An isoleucine on one strand of the target, a type II toxin-antitoxin system PemK/MazF family toxin from Actinomycetota, offered both its side chain and its backbone to the starting nanobody.

Target sequence: MNRGDVYSIILPQNAGHEISGKRFAVILQSDAFLPRSVVIIAPTSQSARPIVLRPQIEIGGDITRVVLDQVRAVSIDRLKDHIGTIEVHEQWAIDDAIRALFGLN

Starting nanobody: QVQLQESGGGLVQAGGSLRLSCAKSGRWHAASAMGWFRQAPGKEREFVAAIKSDDGSTNYADSVKGRFTILRDKGMNTAYLQMNSLEPEDTAVYYCAARFDPEGPNPEYKFWGQGTQVTVSS

Here is the predicted structure of the unmutated complex.
């Protein structure tokens, strides 16, 4: 498991507008802090509105968005199958969006 | 980016058995689902069977229930179709298909194999 890996995930249902159900998850946690029992991820959504905090990526021949405004920590047991790894330019877009999200330079 | 290769097709007598295999390779690893479809001459392609990665659930066309079994390996890199009690009506080209959309009923399969011929003689 490395930063930028894509896993399948089942996110818990809730009453809010948080992404739930069967999704892909991108590993955001630095390799220096992997493996852990709890892992920091961003879920994907094909229907997510295109804003700067939601970089576009390709998974399985489909375009989707990494929803960085819904970053969360999950139990590693929720990460099911390894799907693949994002491209370097996709990682750079995510890095830029993370900096913007947290007001970092 | 994903390649699917079917094998195990051929000629078999009615009442016989065949096992089809589908090997998946390429950039994307575990598929969300793998399925088998078939097309007889002069007919539309029809669904046969599918298996989901998440819970291992299976679904079959009514015409093959109780005779065919879909199986997979860990990681959804290989799917199998065990075909028992074959009938002449099962004669078709059998296609393997894969999708990576983790949700939705009857999702579109985006990756397809070249097909393998199954011929059931009386």
């Amino acid at each position: 498991m490395n930063r930028g890996d894509v896993y399948s995930i089942i996110l818990p249902q809730n009453a809010g507008h948080e992404i739930s159900g069967k999704r892909f998850a991108v590993i955001l946690q630095s390799d220096a802090f992997l493996p852990r029992s709890v892992v920091i991820i961003a879920p994907t959504s094909q229907s997510a509105r295109p804003i700067v905090l939601r970089p576009q990526i390709e998974i399985g021949g489909d375009i989707t968005r990494v929803v960085l405004d819904q970053v969360r920590a999950v139990s590693i047991d929720r990460l099911k199958d390894h799907i693949g790894t994002i491209e370097v330019h996709e990682q750079w877009a995510i890095d830029d969006a993370i900096r913007a999200l947290f007001g970092l330079n | 980016q994903v390649q699917l290769q079917e094998s195990g097709g051929g000629l078999v007598q009615a009442g016989g058995s065949l096992r089809l295999s589908c090997a998946k390779s390429g950039r994307w690893h575990a598929a969300s689902a793998m399925g088998w479809f078939r097309q007889a001459p002069g007919k539309e392609r029809e669904f046969v069977a599918a298996i989901k990665s998440d819970d291992g659930s299976t679904n079959y066309a009514d015409s093959v229930k109780g005779r065919f079994t879909i199986l997979r390996d860990k990681g959804m890199n290989t799917a199998y179709l065990q075909m028992n009690s074959l009938e002449p009506e099962d004669t078709a080209v059998y296609y393997c298909a894969a999708r990576f959309d983790p949700e939705g009923p009857n999702p579109e399969y985006k990756f397809w194999g070249q097909g393998t011929q199954v011929t059931v003689s009386s």

All structures and effects on binding were computed estimates, presumably sensible but never measured. Numbering runs sequentially along each chain, without an antibody scheme. Substituted residues are always the nanobody's, and their contact partners the target's.

## Round 1

Leucine was put in place of Pro102, which lay against Lys22, Arg23 and Phe24, and arginine in place of Lys110, which touched and salt-bridged Asp62. The pair was predicted to be tolerated, without gain, and was not kept. Leu102 retained Phe24 but traded its other partners for Gln46, Ile59, Asp62 and Thr64, while Arg110 preserved the bridge. Gains and losses probably balanced.

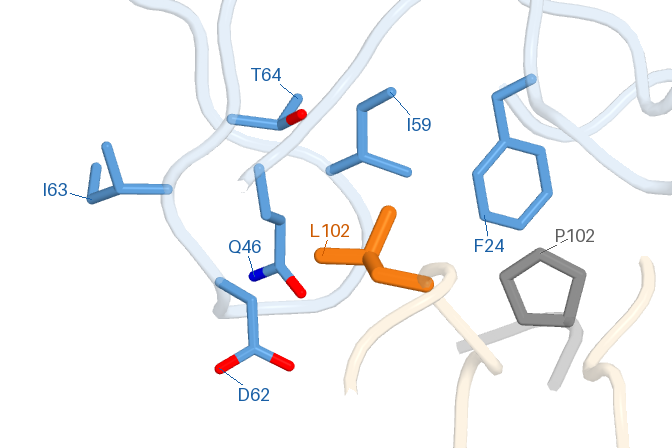
Leucine (orange) in place of Pro102 (gray, overlaid on the new pose), with target Phe24, Gln46 and Ile59 in blue. In every panel, a dashed line is a polar contact in that particular model; the text goes by what most predictions agree on, which may be fewer bonds.

## Round 2

Valine went in place of Ala30, tryptophan in place of Asp54 and threonine in place of Phe111. The originals contacted Asp81, Lys22 and Gly60, respectively. Predicted affinity fell sharply. No reliable pose emerged, although losing the salt bridge to Lys22 may have contributed.

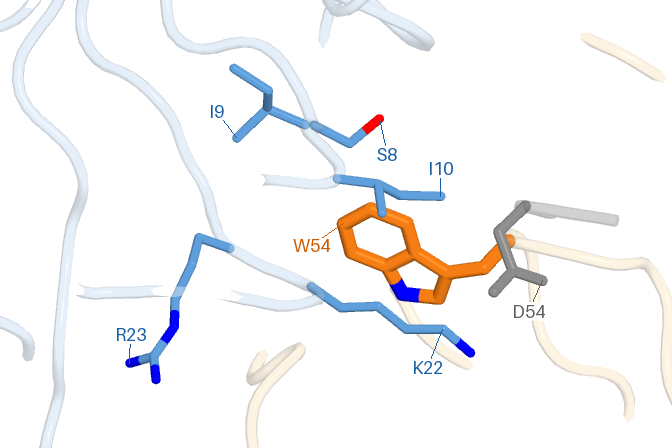
Tryptophan in place of Asp54, with target Ile10, Lys22 and Arg23.

## Round 3

Asparagine was tried in place of His29, which contacted His82 and Ile83, with isoleucine in place of Ala30 and tryptophan in place of Ser53, both partners of Asp81. The combination was predicted to be damaging. The nanobody could not be placed with confidence, leaving the cause unresolved.

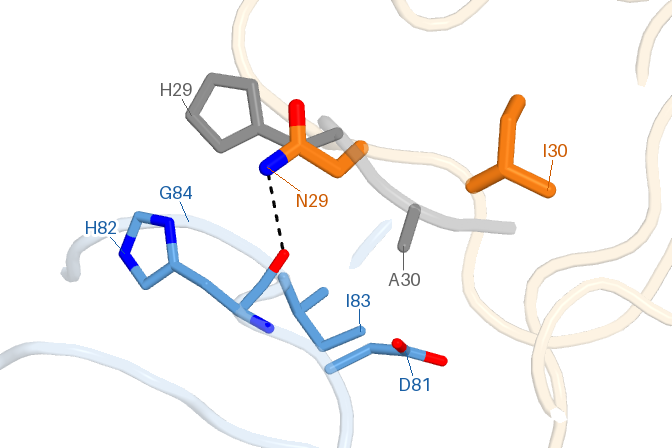
Asparagine in place of His29 and isoleucine in place of Ala30, with target Asp81 to Gly84.

## Round 4

Isoleucine in place of Ala30, which touched Asp81, was paired with tyrosine in place of Phe100, which rested on Gly60. Predicted affinity rose, and this became the running best. Ile30 kept Asp81 and added a backbone hydrogen bond to His82, while Tyr100 reached Ile83 as well as Gly60. Elsewhere, the nanobody's His29 hydrogen-bonded to His82, its framework Lys74 salt-bridged Asp81, and its Glu103 met Arg23. The two larger side chains may together have improved the fit along the Ile83 strand.

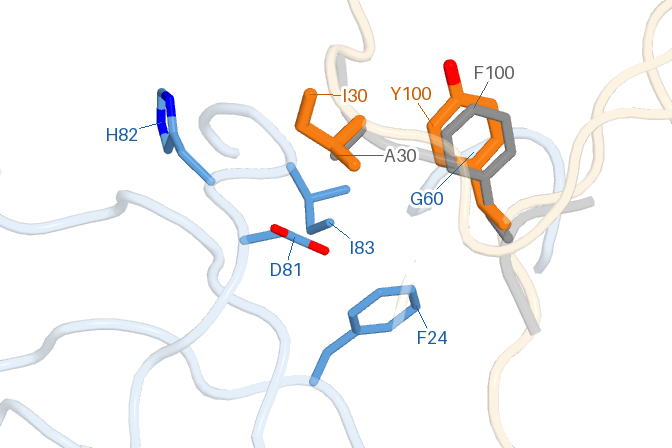
Tyrosine in place of Phe100 and isoleucine in place of Ala30, with target Gly60, Asp81, His82 and Ile83.

## Round 5

Asparagine went in place of His29, which hydrogen-bonded to His82 and Ile83; phenylalanine in place of Tyr100, which touched Gly60 and Ile83; and leucine in place of Pro107, which lacked a consistent partner. A steep fall in predicted affinity followed. The pose was uncertain, but removing the histidine ring was one plausible cause.

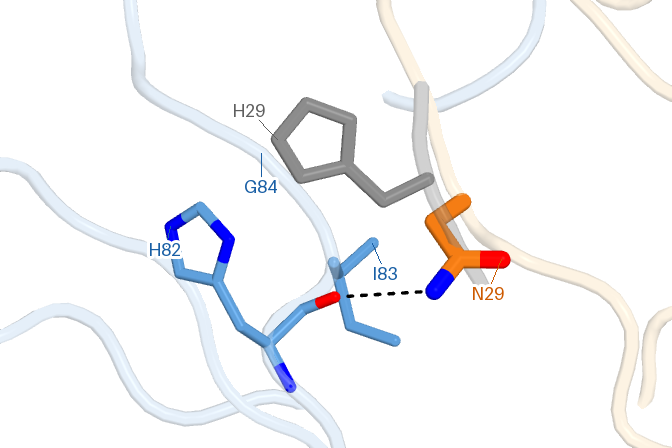
Asparagine in place of His29, with target His82, Ile83 and Gly84.

## Round 6

Asparagine in place of His29, beside His82 and Ile83, was joined by arginine in place of Ser53, which hydrogen-bonded to Asp81, and serine in place of Asp54, which salt-bridged Lys22. This was predicted to be severely damaging. Asn29 kept the backbone bond to Ile83 but lost His82, and Ser54 had no lasting partner. Arg53 bridged to Asp81 while the nanobody's Lys74 let go of it, so the new charge pair probably just replaced an old one.

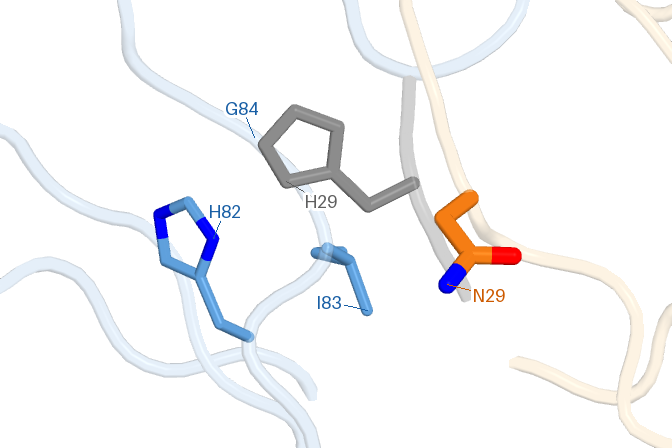
Target His82 and Ile83, with asparagine in place of His29.

## Round 7

Isoleucine was put in place of Ser53, Asp81's hydrogen-bond partner, and aspartate in place of Glu103, which salt-bridged Arg23 and contacted Ser45 and Gln46. Predicted affinity fell. Ile53, lacking a hydroxyl, only grazed Asp81. Asp103 held the bridge alone, suggesting that it had the charge but not the reach for this patch.

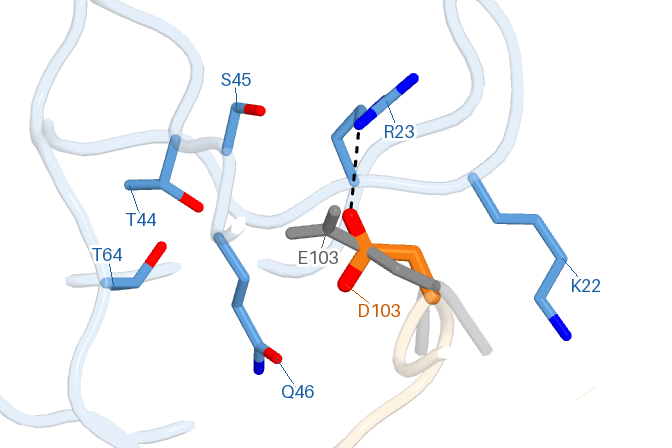
Aspartate in place of Glu103, with target Arg23, Ser45 and Gln46.

## Round 8

Aspartate in place of Ser53, which hydrogen-bonded to Asp81, accompanied asparagine in place of Lys110, which salt-bridged Asp62. The substitutions were predicted to be highly damaging. No dependable pose was found, but adding negative charge and removing positive charge near target aspartates were both plausibly unfavorable.

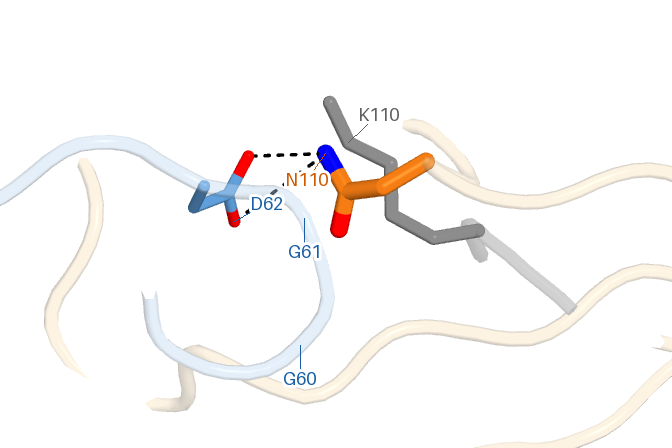
Asparagine in place of Lys110, with target Gly60, Gly61 and Asp62.

## Round 9

Threonine went in place of Arg27, which salt-bridged Glu87 and Glu90; leucine in place of Ile30, which contacted Asp81 and His82; and aspartate in place of Pro102, which lay along Lys22 to Phe24. Predicted affinity fell steeply. The binding mode was unresolved, though threonine could not have supplied the arginine's charge pairs.

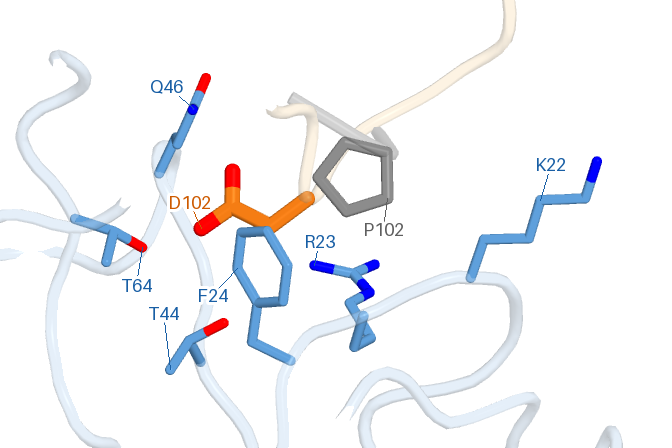
Aspartate in place of Pro102, overlaid on the earlier pose, with target Lys22, Arg23 and Phe24.

## Round 10

Tyrosine was tried in place of Arg27, partner of Thr85, Glu87 and Glu90, and arginine in place of Asp54, partner of Lys22. There was a large fall in predicted affinity, and no trustworthy pose. Both substitutions removed complementary charges, and Arg54 may also have repelled Lys22.

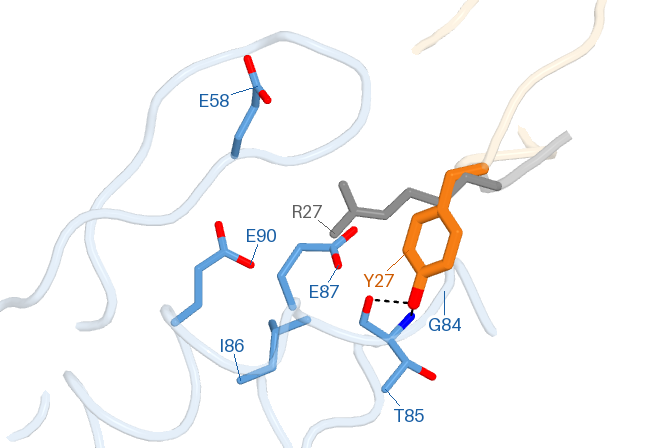
Tyrosine in place of Arg27, with target Thr85, Glu87 and Glu90.

## Round 11

Lysine in place of Arg27, which paired with Glu87 and Glu90, came with glutamine in place of Trp28, which spanned Glu58, Ile59, Gly60, Ile83 and Gly84. The pair was predicted to be strongly damaging, and its placement was uncertain. Since lysine conserved the charge, loss of the broad indole ring seemed the likelier cause, though it was not isolated.

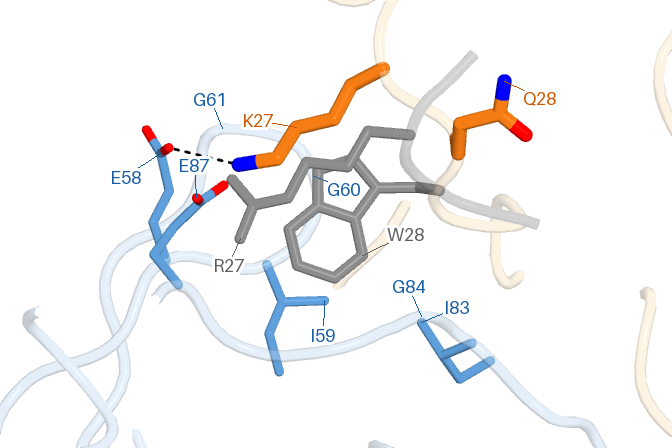
Lysine in place of Arg27 and glutamine in place of Trp28, with target Glu58, Ile59, Ile83 and Glu87.

## Round 12

Asparagine went in place of Asp101, which hydrogen-bonded to Gln46 and sat near Asp62. Glutamate in place of Lys52 and arginine in place of Pro105 changed residues with no regular partner. The set was predicted to be advantageous and became the running best. Asn101 kept the hydrogen bond, Glu52 brushed Lys22, Arg105 remained free, and the nanobody's Lys110 settled against Asp62. Relieving repulsion from Asp62 was a plausible reason, although the other charge changes could have contributed.

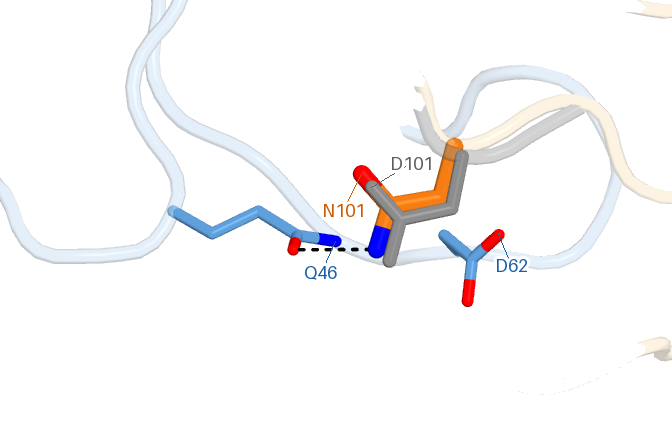
Asparagine in place of Asp101, with target Gln46 and Asp62.

## Round 13

Phenylalanine was put in place of Tyr100, on Gly60 and Ile83; leucine in place of Asn101, bonded to Gln46; and glutamine in place of Pro102, along Lys22 to Phe24. Predicted affinity fell markedly. Phe100 kept both partners, but Leu101 lay against Gln46 and Asp62 without hydrogen bonding, and Gln102 bonded to the Arg23 backbone while losing Phe24. The nanobody's His29 also lost its bond to His82. Nonpolar leucine probably suited its polar neighbors poorly.

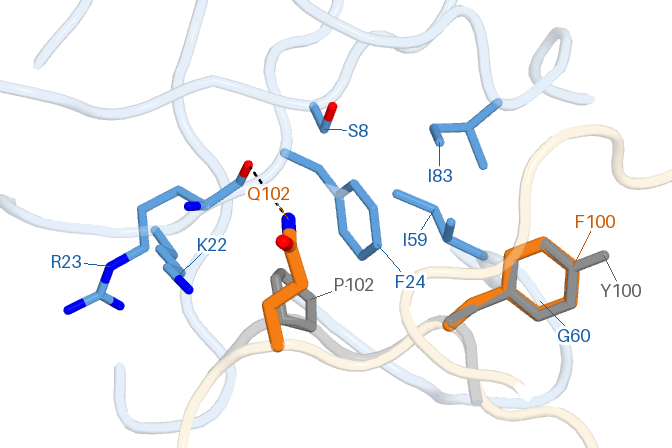
Glutamine in place of Pro102 and phenylalanine in place of Tyr100, with target Arg23, Phe24, Gly60 and Ile83.

## Round 14

Glycine went in place of Arg27, glutamate in place of Tyr100 and aspartate in place of Glu103, whose partners included Glu87, Ile83 and Arg23, respectively. Together they were predicted to be very damaging. Without a credible pose, the lost arginine and aromatic ring remained only likely explanations.

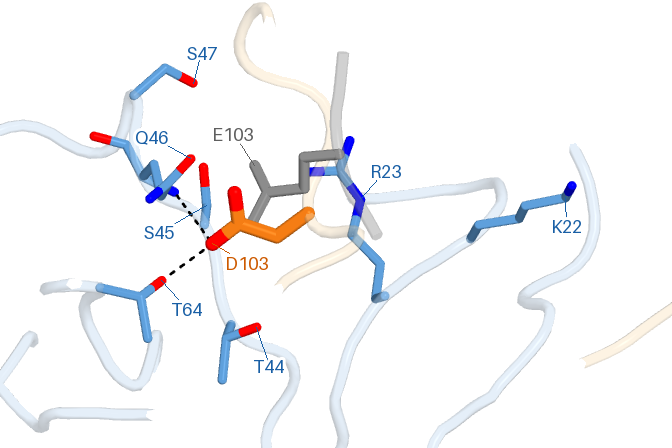
Aspartate in place of Glu103, with target Arg23 and Thr44 to Ser47.

## Round 15

Valine was tried in place of Arg27, which held Thr85 and Glu87; isoleucine in place of Pro102, along Lys22 to Phe24; and tyrosine in place of Glu103, which salt-bridged Arg23. Predicted affinity fell far below that of the running best. Val27 merely skimmed Gly84, Ile102 kept proline's partners, and Tyr103 lay against Arg23 and Gln46 and hydrogen-bonded to Thr44. These contacts apparently could not offset the lost salt bridges.

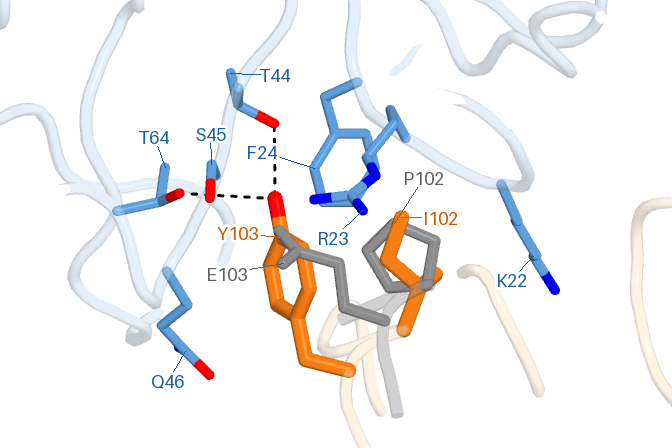
Tyrosine in place of Glu103 and isoleucine in place of Pro102, with target Arg23, Phe24 and Thr44.

## Round 16

Arginine in place of Glu103, which engaged Arg23, Ser45 and Gln46, was combined with leucine in place of Phe111, which covered Gly60 and Gly61. This was predicted to be heavily damaging. Arg103 bonded to the Ser20 backbone but sat against Arg23, and Leu111 retained only Gly60. Repulsion between the arginines probably compounded the reduced packing.

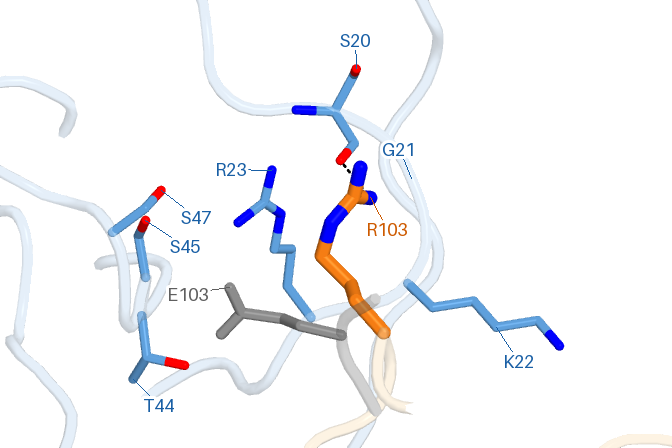
Arginine in place of Glu103, with target Ser20 and Arg23.

## Round 17

Tyrosine went in place of Arg27, which held Thr85 and Glu87, and leucine in place of Ile30, which contacted Asp81 and His82. The fall in predicted affinity was large. Tyr27 still bonded to the Thr85 backbone and Leu30 still touched Asp81, so the missing Glu87 bridge and His82 backbone bond were the likely costs.

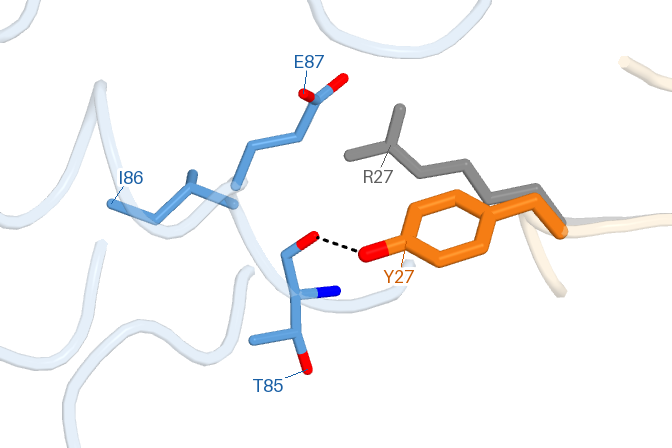
Tyrosine in place of Arg27, with target Thr85, Ile86 and Glu87.

## Round 18

Leucine was put in place of Trp28, which spanned the Ile59 and Ile83 strands, with arginine in place of Glu103 and leucine in place of Lys110, which salt-bridged Arg23 and Asp62, respectively. Predicted affinity fell greatly. No convincing pose remained, perhaps because aromatic packing and charge pairing were removed together.

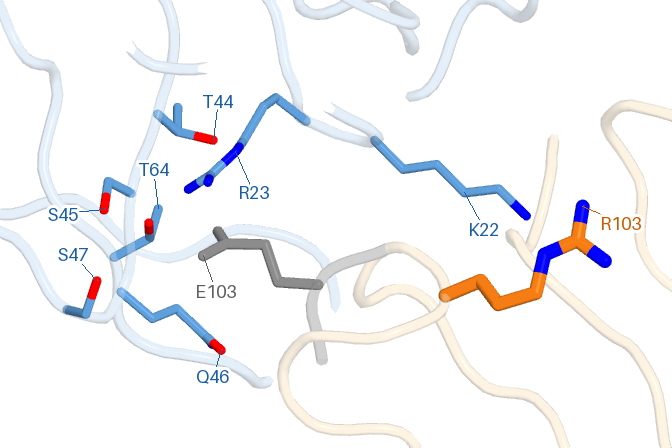
Arginine in place of Glu103, overlaid on the earlier pose, with target Arg23, Ser45 and Gln46.

## Final design

The overall best came from round 12 and carried Ile30, Glu52, Tyr100, Asn101 and Arg105. Its predicted affinity was far above the starting design's, and its interface was modelled with moderate confidence.

Final nanobody: QVQLQESGGGLVQAGGSLRLSCAKSGRWHIASAMGWFRQAPGKEREFVAAIESDDGSTNYADSVKGRFTILRDKGMNTAYLQMNSLEPEDTAVYYCAARYNPEGRNPEYKFWGQGTQVTVSS

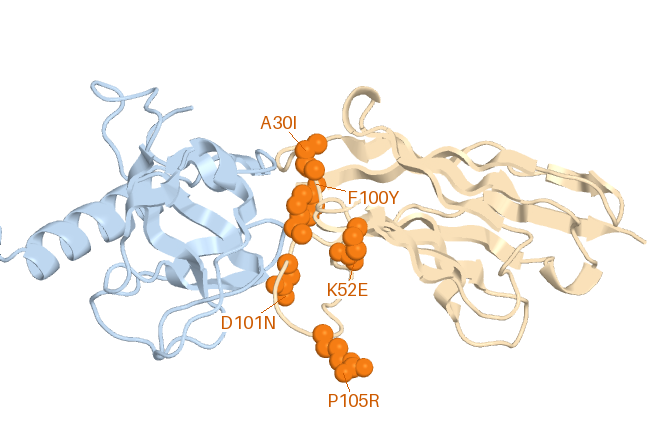
The final complex, with the target pale blue, the nanobody pale orange and side chains differing from the start as orange spheres.

## What the predictions favored

Because substitutions always came in groups, individual preferences were inferred. At the center of the site, the predictions favored aromatic and nonpolar nanobody side chains: Trp28 and Tyr100 over target Gly60 and Ile83, His29 and Ile30 along target Asp81 to Ile83 with backbone hydrogen bonds, and Phe111 on target Gly60 and Gly61. Position 102 suited proline against target Phe24, with leucine apparently tolerated.

Around that center, they favored complementary charges, pairing the nanobody's Arg27, Asp54, Lys74, Glu103 and Lys110 with the target's Glu87, Lys22, Asp81, Arg23 and Asp62, respectively. Arginine also appeared acceptable at 110. Small, neutral hydrogen-bonding side chains suited nanobody positions 53 and 101, each near a target aspartate.

The predictions disfavored designs that removed the rings at 28 or 29, shortened Glu103, gave up salt bridges or brought like charges together, even when new contacts formed nearby.